The target is a 3-hydroxyacyl-CoA dehydrogenase family protein from Eubacteriales.

Here is its sequence: MQKIVVIGGGTMGLDIAQVFAKKSFDVVVRDIKDELIQASRARLVKGLDKLVAKGKMDEAKKADILAHITFTTDLQEAADADLVIEAATENPTIKKGIFTDL

And here is the starting nanobody, numbered sequentially along the chain: QVQLQESGGGLVQPGGSLRLSCAASGFTDEVLFMYWVRQAPEKGLEWVSTILVDNDKKYYKDSVKGRFTVSRDNAKNTLYLQMNSLKPEDAAQYYCARFALDEKRGRPRNYRGQGTQVTVSS

A model of the two together, with the target as the first chain:
Amino acid sequence: MQKIVVIGGGTMGLDIAQVFAKKSFDVVVRDIKDELIQASRARLVKGLDKLVAKGKMDEAKKADILAHITFTTDLQEAADADLVIEAATENPTIKKGIFTDL
Amino acid sequence: QVQLQESGGGLVQPGGSLRLSCAASGFTDEVLFMYWVRQAPEKGLEWVSTILVDNDKKYYKDSVKGRFTVSRDNAKNTLYLQMNSLKPEDAAQYYCARFALDEKRGRPRNYRGQGTQVTVSS
Repeated sequence: MQKIVVIGGGTMGLDIAQVFAKKSFDVVVRDIKDELIQASRARLVKGLDKLVAKGKMDEAKKADILAHITFTTDLQEAADADLVIEAATENPTIKKGIFTDL
Repeated sequence: QVQLQESGGGLVQPGGSLRLSCAASGFTDEVLFMYWVRQAPEKGLEWVSTILVDNDKKYYKDSVKGRFTVSRDNAKNTLYLQMNSLKPEDAAQYYCARFALDEKRGRPRNYRGQGTQVTVSS
């Protein structure tokens, strides 16, 4: 299972989520309030629209990226994640996932 | 296998500068992003800076913004951290790290080096 959870939907969190979504991982972006989640999704769509308008991305790729990203406030939806990345502005860290550690 | 080797640490006066390097060698997985963390004595790891491989976008901890610059040289497979205007609170062991897709399994993996010491004398 290739499920990634990103905690915090700020600029870095959304950019990391896109990096994984482009590689066809399912990504869940979690934040503490619905208002933050809605703003994060709107920023993602607007950013992708801008890339399409500039000719740096086509509509099919935009749709594919969006299909791999789910936004939630429910931390329990992250319970079965293969990797958790903490990207909240207060303490941005990359936490060890359940994959191999070196 | 990927090996990460940090260098460029040392003793510097407050206000001084250091440039850290992180050379990677071995089989190279597809790297997604690279980052710097640091650890002062008896403290936990503290994130410093991240660079995304696909678009070179850069992020910094607020306390280092304007003083530190992360960069990379793809031809040399090397990550850099230029540290200017160093302060006593920047003294720490600095580690480079990267997140990559494991070529054998296609799974994300996190790699971290052994670190290089930065000491700021006051």

All the structures and binding outcomes that follow are computed, not measured.

## Step 1: D54E+F99L

We begin with two substitutions. Binder Asp54 forms a salt bridge with target Lys22, while Phe99, in CDR3, rests against target Phe20, Leu83 and Ile94.

The pair brings a predicted gain and becomes the working design. Glu54 keeps the bridge, and Leu99 gives up only Ile94. Binder Phe33 now reaches target Ile85, perhaps because the surfaces fit more closely, but we can't yet credit either substitution.

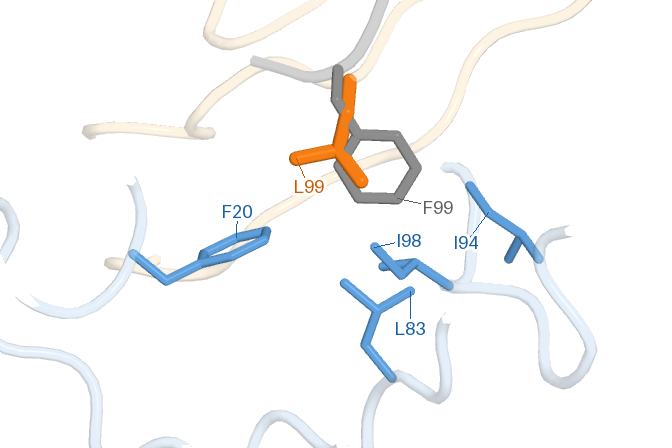
F99L beside target Phe20, Leu83, Ile94 and Ile98, with the old side chain gray, the new one orange and the target blue. These views use one predicted model apiece and draw its polar contacts as dashes; some don't hold up in repeat predictions, and the text doesn't count them.

## Step 2: L101W

Also in CDR3, Leu101 lies against the target's Lys23 and Phe25. What happens with tryptophan?

The design ranks lower. Trp101 finds the same partners, while binder Phe33 loses target Phe20 and binder Leu99 loses target Leu83. The extra bulk seems to disturb the surrounding packing.

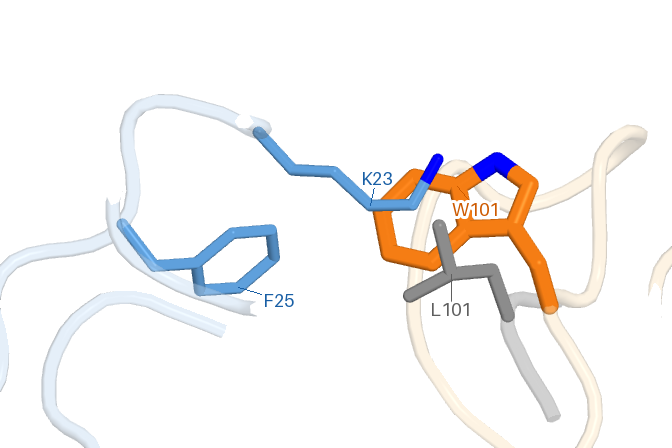
L101W with target Lys23 and Phe25.

## Step 3: T50Y

Over in CDR2, Thr50 touches target Met12, and here it becomes tyrosine.

That is computed to be unfavorable. Tyr50 still meets Met12, but the nanobody sits differently, and its Trp47 loses a backbone hydrogen bond to target Asn91. There may be too little room for a ring.

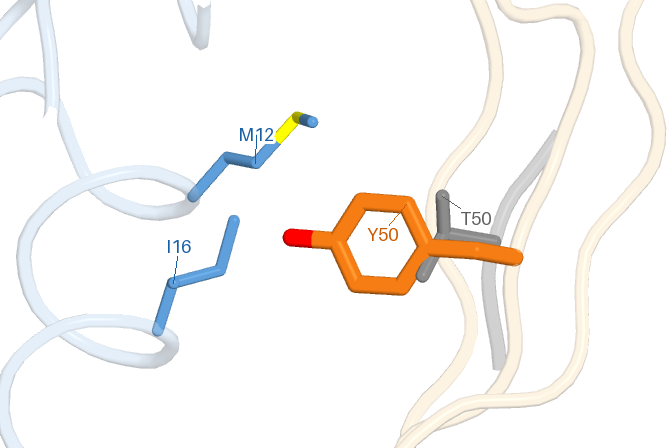
T50Y with target Met12 and Ile16.

## Step 4: F33E

Now glutamate replaces Phe33, a CDR1 residue nestled against target Phe20 and Ile85.

The predicted loss is large. Glu33 only grazes target Ile16 and Ile85. We probably pay twice, by removing aromatic packing and by putting a charge among hydrophobic side chains.

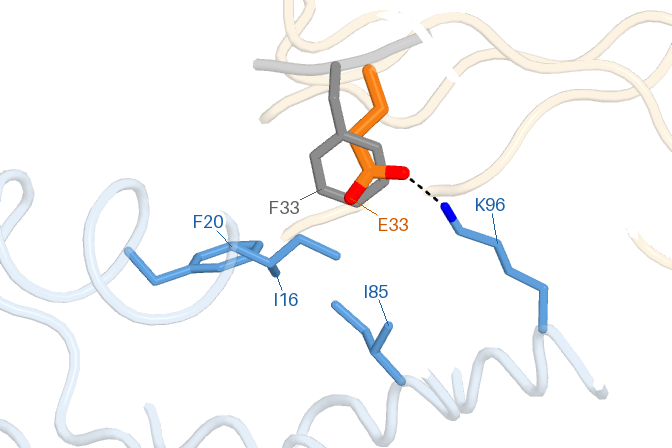
F33E among target Ile16, Phe20, Ile85 and Lys96.

## Step 5: E30Y+Y35T

Staying in CDR1, we have Glu30, salt-bridged to target Lys23, and Tyr35, which leans on target Ile94.

With both replaced, the design ranks lower. Tyr30 touches the lysine but can't pair with its charge, and the short Thr35 has no lasting contact. Either change could account for the result.

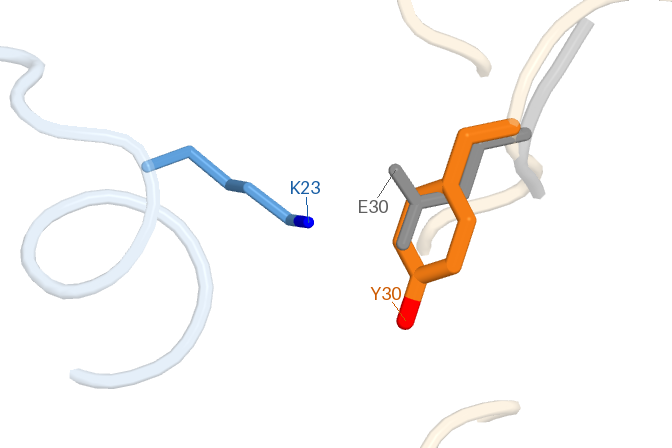
E30Y next to target Lys23.

## Step 6: Y59V+P108W

Binder Tyr59 covers target Thr11, Met12 and Asp15, hydrogen-bonding to the last. Binder Pro108 meets target Ile4, Phe20, Phe25, Leu83 and Ile98. One shrinks and the other grows.

The ranking hardly moves, so we keep the working design. The binder repositions, with Val59 against target Asn91 and Pro92, and Trp108 against target Val19, Phe20, Lys23 and Phe25. These contacts may offset what disappears, including binder Glu30's salt bridge.

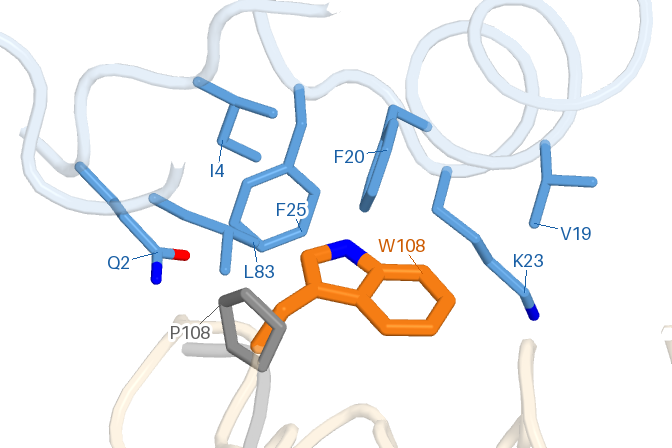
P108W with target residues including Val19, Phe20, Lys23 and Phe25.

## Step 7: L52Y

Leu52, in CDR2, only brushes target Asp15, Ile16 and Val19. Suppose it becomes tyrosine.

This ranks far lower. Tyr52 does engage Asp15 and Val19, and it hydrogen-bonds to the backbone of target Met12. But binder Phe33, Tyr35 and Tyr59 lose their packing with target Ile85, Ile94 and Asp15, respectively. The ring apparently makes its contacts at the expense of more valuable ones.

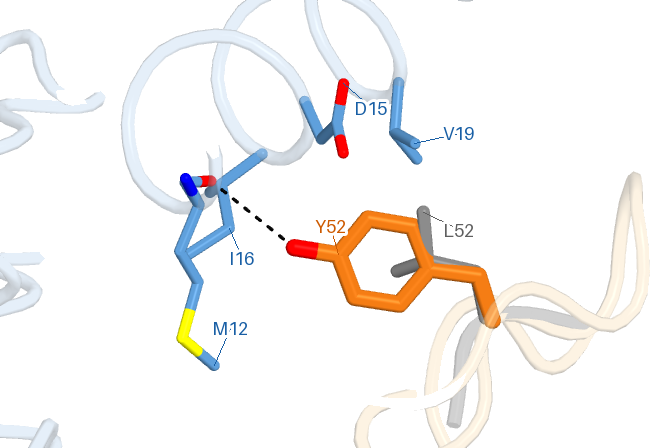
L52Y with target Met12, Asp15, Ile16 and Val19.

## Step 8: E54D

Here binder Glu54, paired with target Lys22, goes back to aspartate while Leu99 stays.

The prediction is essentially unchanged, and we carry on with Glu54. The shorter acid scarcely reaches Lys22 this time, so a tight bridge seems dispensable. It also suggests that F99L supplies most of the gain in step 1.

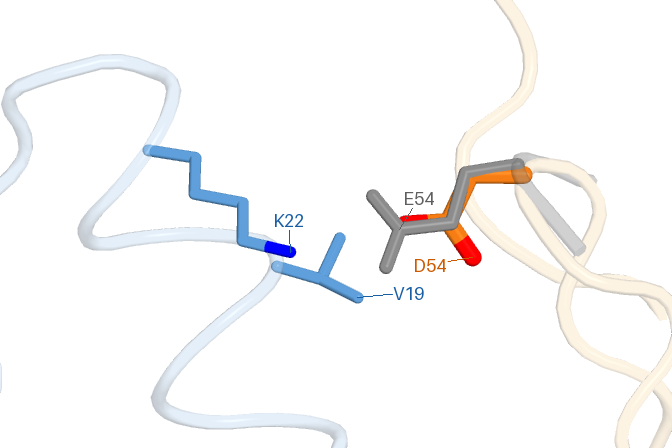
E54D near target Val19 and Lys22.

## Step 9: L52V+Y59N

Two CDR2 side chains get smaller together: the lightly engaged Leu52, and Tyr59, which spans target Thr11, Met12 and Asp15.

We get a predicted loss. Val52 just skims target Val19. Asn59 keeps Met12 and the hydrogen bond to Asp15, but loses Thr11 as the binder settles differently. The hydrogen bond may not be enough without the ring, though the valine could also be responsible.

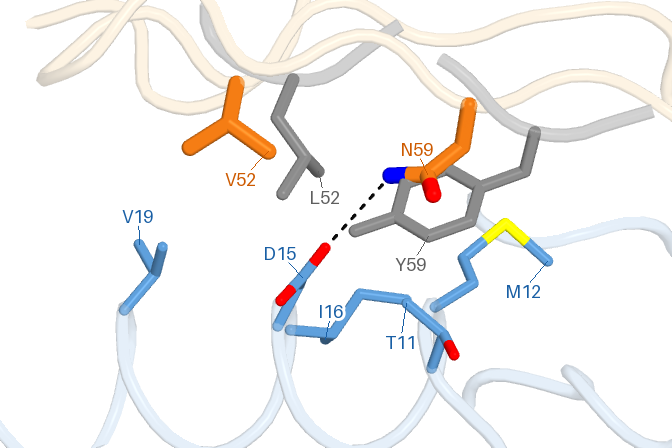
L52V+Y59N with target Thr11, Met12, Asp15, Ile16 and Val19.

## Step 10: L32W+R109L

Next come binder Leu32, which sits against target Val19 and Phe20, and binder Arg109, which touches target Thr100.

The combination is computed to be strongly unfavorable. Trp32 spreads onto target Lys23 and Phe25, binder Leu101 loses Lys23, and Leu109 has no stable partner. Crowding between the loops is plausible, but the contacts don't explain a loss this large.

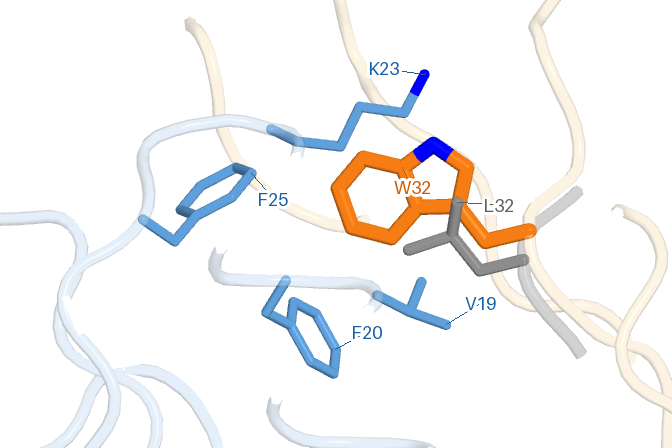
L32W with target Val19, Phe20, Lys23 and Phe25.

## Step 11: E54I+R109Q

This step removes two binder charges, Glu54 opposite target Lys22 and Arg109 beside target Thr100.

It ranks lower than the working design. Ile54 has no salt bridge and only faint contact with target Val19, while Gln109 moves to target Ile98. Losing the acid is a reasonable suspect, although it isn't tested alone here.

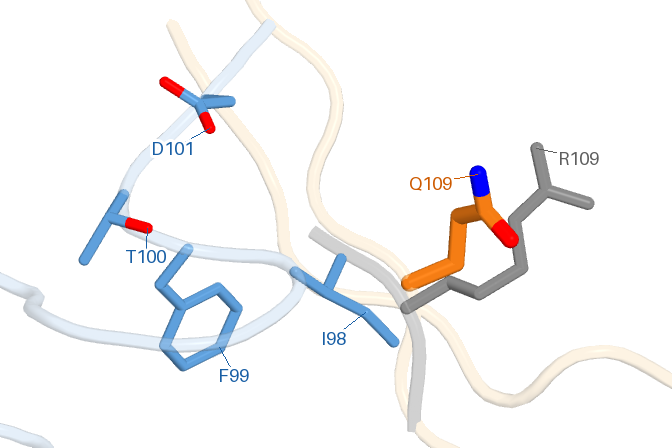
R109Q with target Ile98, Phe99, Thr100 and Asp101.

## Step 12: Y59I

Now binder Tyr59 changes by itself. Remember that it lies over target Thr11 and Met12 and hydrogen-bonds to target Asp15.

Isoleucine gives a predicted loss. It retains only Met12, which suggests that tyrosine's reach and hydroxyl are useful. Valine may be tolerated in step 6 because it comes with Trp108 and a different binding position.

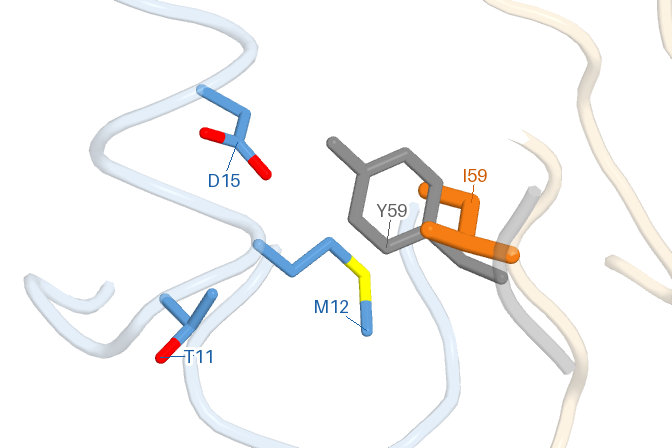
Y59I with target Thr11, Met12 and Asp15.

## Step 13: E54R

What if the charge of binder Glu54, the partner of target Lys22, is reversed?

The substitution is computed to be unfavorable. Arg54 puts a positive charge close to the lysine, so repulsion is the likely cause. That fits the series: the two acids rank alike, and both designs without one rank lower.

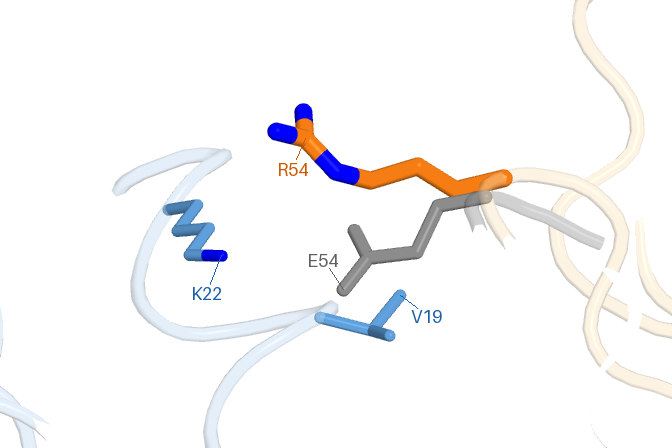
E54R near target Val19 and Lys22.

## Step 14: L32F

We return to binder Leu32, on target Val19 and Phe20, this time with phenylalanine.

There is no clear predicted change, and leucine stays. Phe32 adds target Lys23 and Phe25, exactly the partners that binder Leu101 loses. The two positions appear to compete for one surface, as they may in step 10.

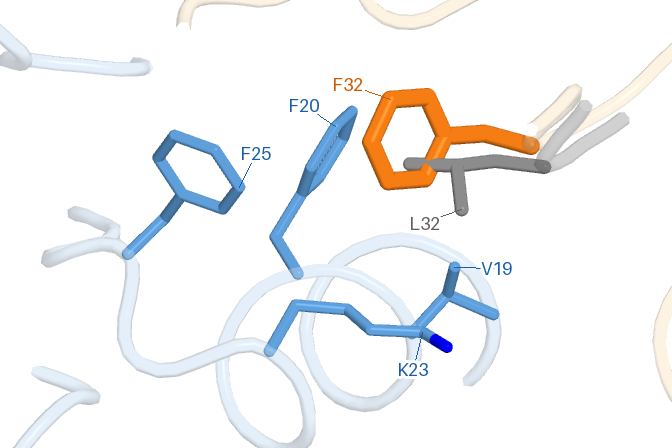
L32F with target Val19, Phe20, Lys23 and Phe25.

## Step 15: R109E+N110Q

In CDR3, Arg109 contacts target Thr100 and Asn110 contacts target Ile94. The first switches charge and the second lengthens.

The result is about level, and neither is carried forward. Gln110 holds on to Ile94, while Glu109 makes no persistent contact. The arginine therefore seems to contribute little, which points tentatively to the other substitutions in steps 10 and 11.

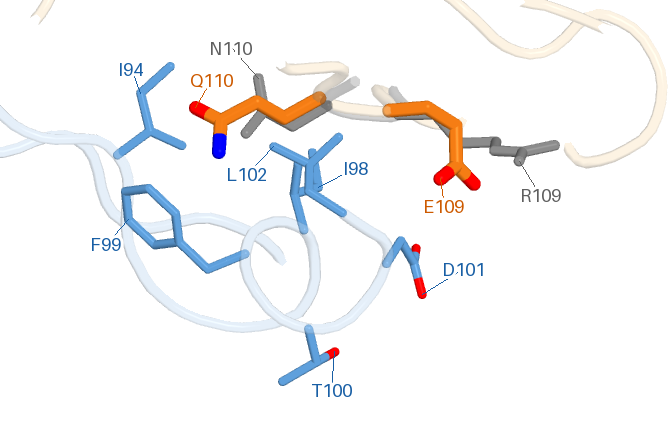
R109E+N110Q with target Ile94 and Ile98 through Leu102.

## Step 16: R105I

Binder Arg105 forms a salt bridge with target Asp101, and isoleucine takes its place.

The design ranks about the same, so the arginine remains. Ile105 doesn't engage the target consistently. Perhaps the bridge is worth little because water competes well for both charges.

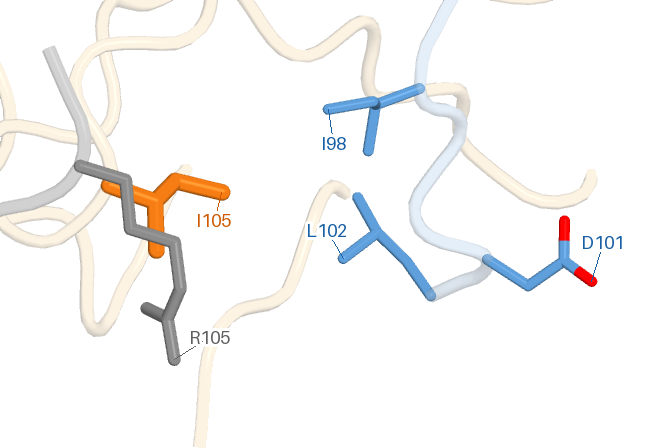
R105I with target Ile98, Asp101 and Leu102.

## Step 17: G106R

Next door in CDR3, Gly106 makes only glancing contact with target Phe25. It becomes arginine.

This ranks higher and is our new working design. Arg106 lies along Phe25 and hydrogen-bonds to the backbone of target Lys23. Binder Asn110 gains a backbone hydrogen bond with target Ile98, and framework Val2 and Leu4 reach target Leu102. Arginine probably suits the site because its long stem can pack while its tip donates a hydrogen bond.

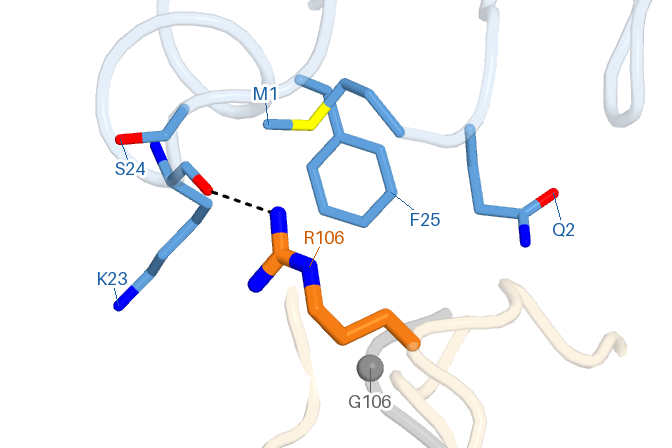
G106R with target Met1, Gln2, Lys23, Ser24 and Phe25.

## Step 18: L101Y

With Arg106 in place, binder Leu101 still touches target Lys23 and Phe25. Now it becomes tyrosine.

The outcome is a predicted loss. Tyr101 keeps those partners, but the binder moves, its Tyr35 leaving target Ile94 and its Val2 and Leu4 leaving target Leu102. As with tryptophan, an aromatic ring seems too bulky here.

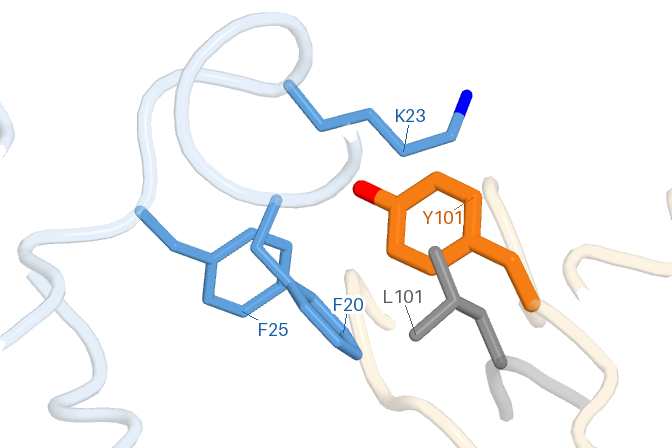
L101Y with target Phe20, Lys23 and Phe25.

## The design and its target

The best design overall is D54E+F99L+G106R, from step 17. It ranks far higher than the start, and its interface is predicted with confidence.

Here is its sequence: QVQLQESGGGLVQPGGSLRLSCAASGFTDEVLFMYWVRQAPEKGLEWVSTILVENDKKYYKDSVKGRFTVSRDNAKNTLYLQMNSLKPEDAAQYYCARLALDEKRRRPRNYRGQGTQVTVSS

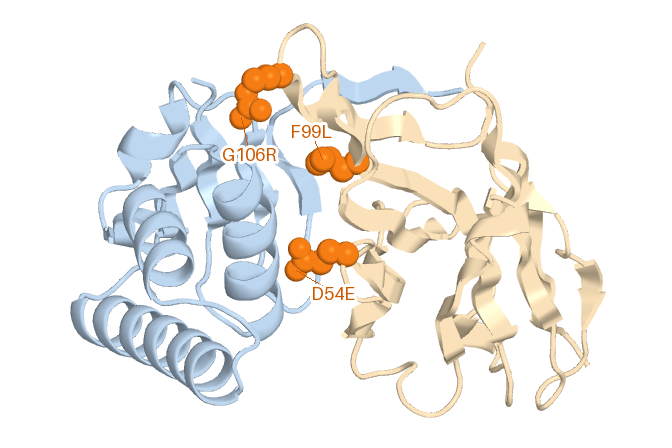
The whole final complex, with the target pale blue, the binder pale orange and the side chains of D54E+F99L+G106R as orange spheres.

So what does this target want? The predictions favor a hydrophobic center, with binder Phe33 and Leu99 against target Phe20 and the strand residues Leu83 and Ile85. Around it, they support keeping binder Tyr35 on target Ile94, with leucine sufficient at binder position 32 and preferred at 101.

Along the target's helix, they favor complementary polar groups: binder Tyr59 at Asp15, an acid at binder position 54 near Lys22, and probably binder Glu30 opposite Lys23. In CDR3 they favor Arg106, reaching target Phe25 and the Lys23 backbone, while positions 105 and 109 look less demanding. The best model also has binder Asn110 and Arg112 pairing backbone to backbone with the target's last residues.

And they argue against an acid at binder position 33, a positive charge at 54, and large rings at 50, 52 or 101. On this surface, a bigger side chain is often predicted to make its own contacts while costing other binder residues theirs.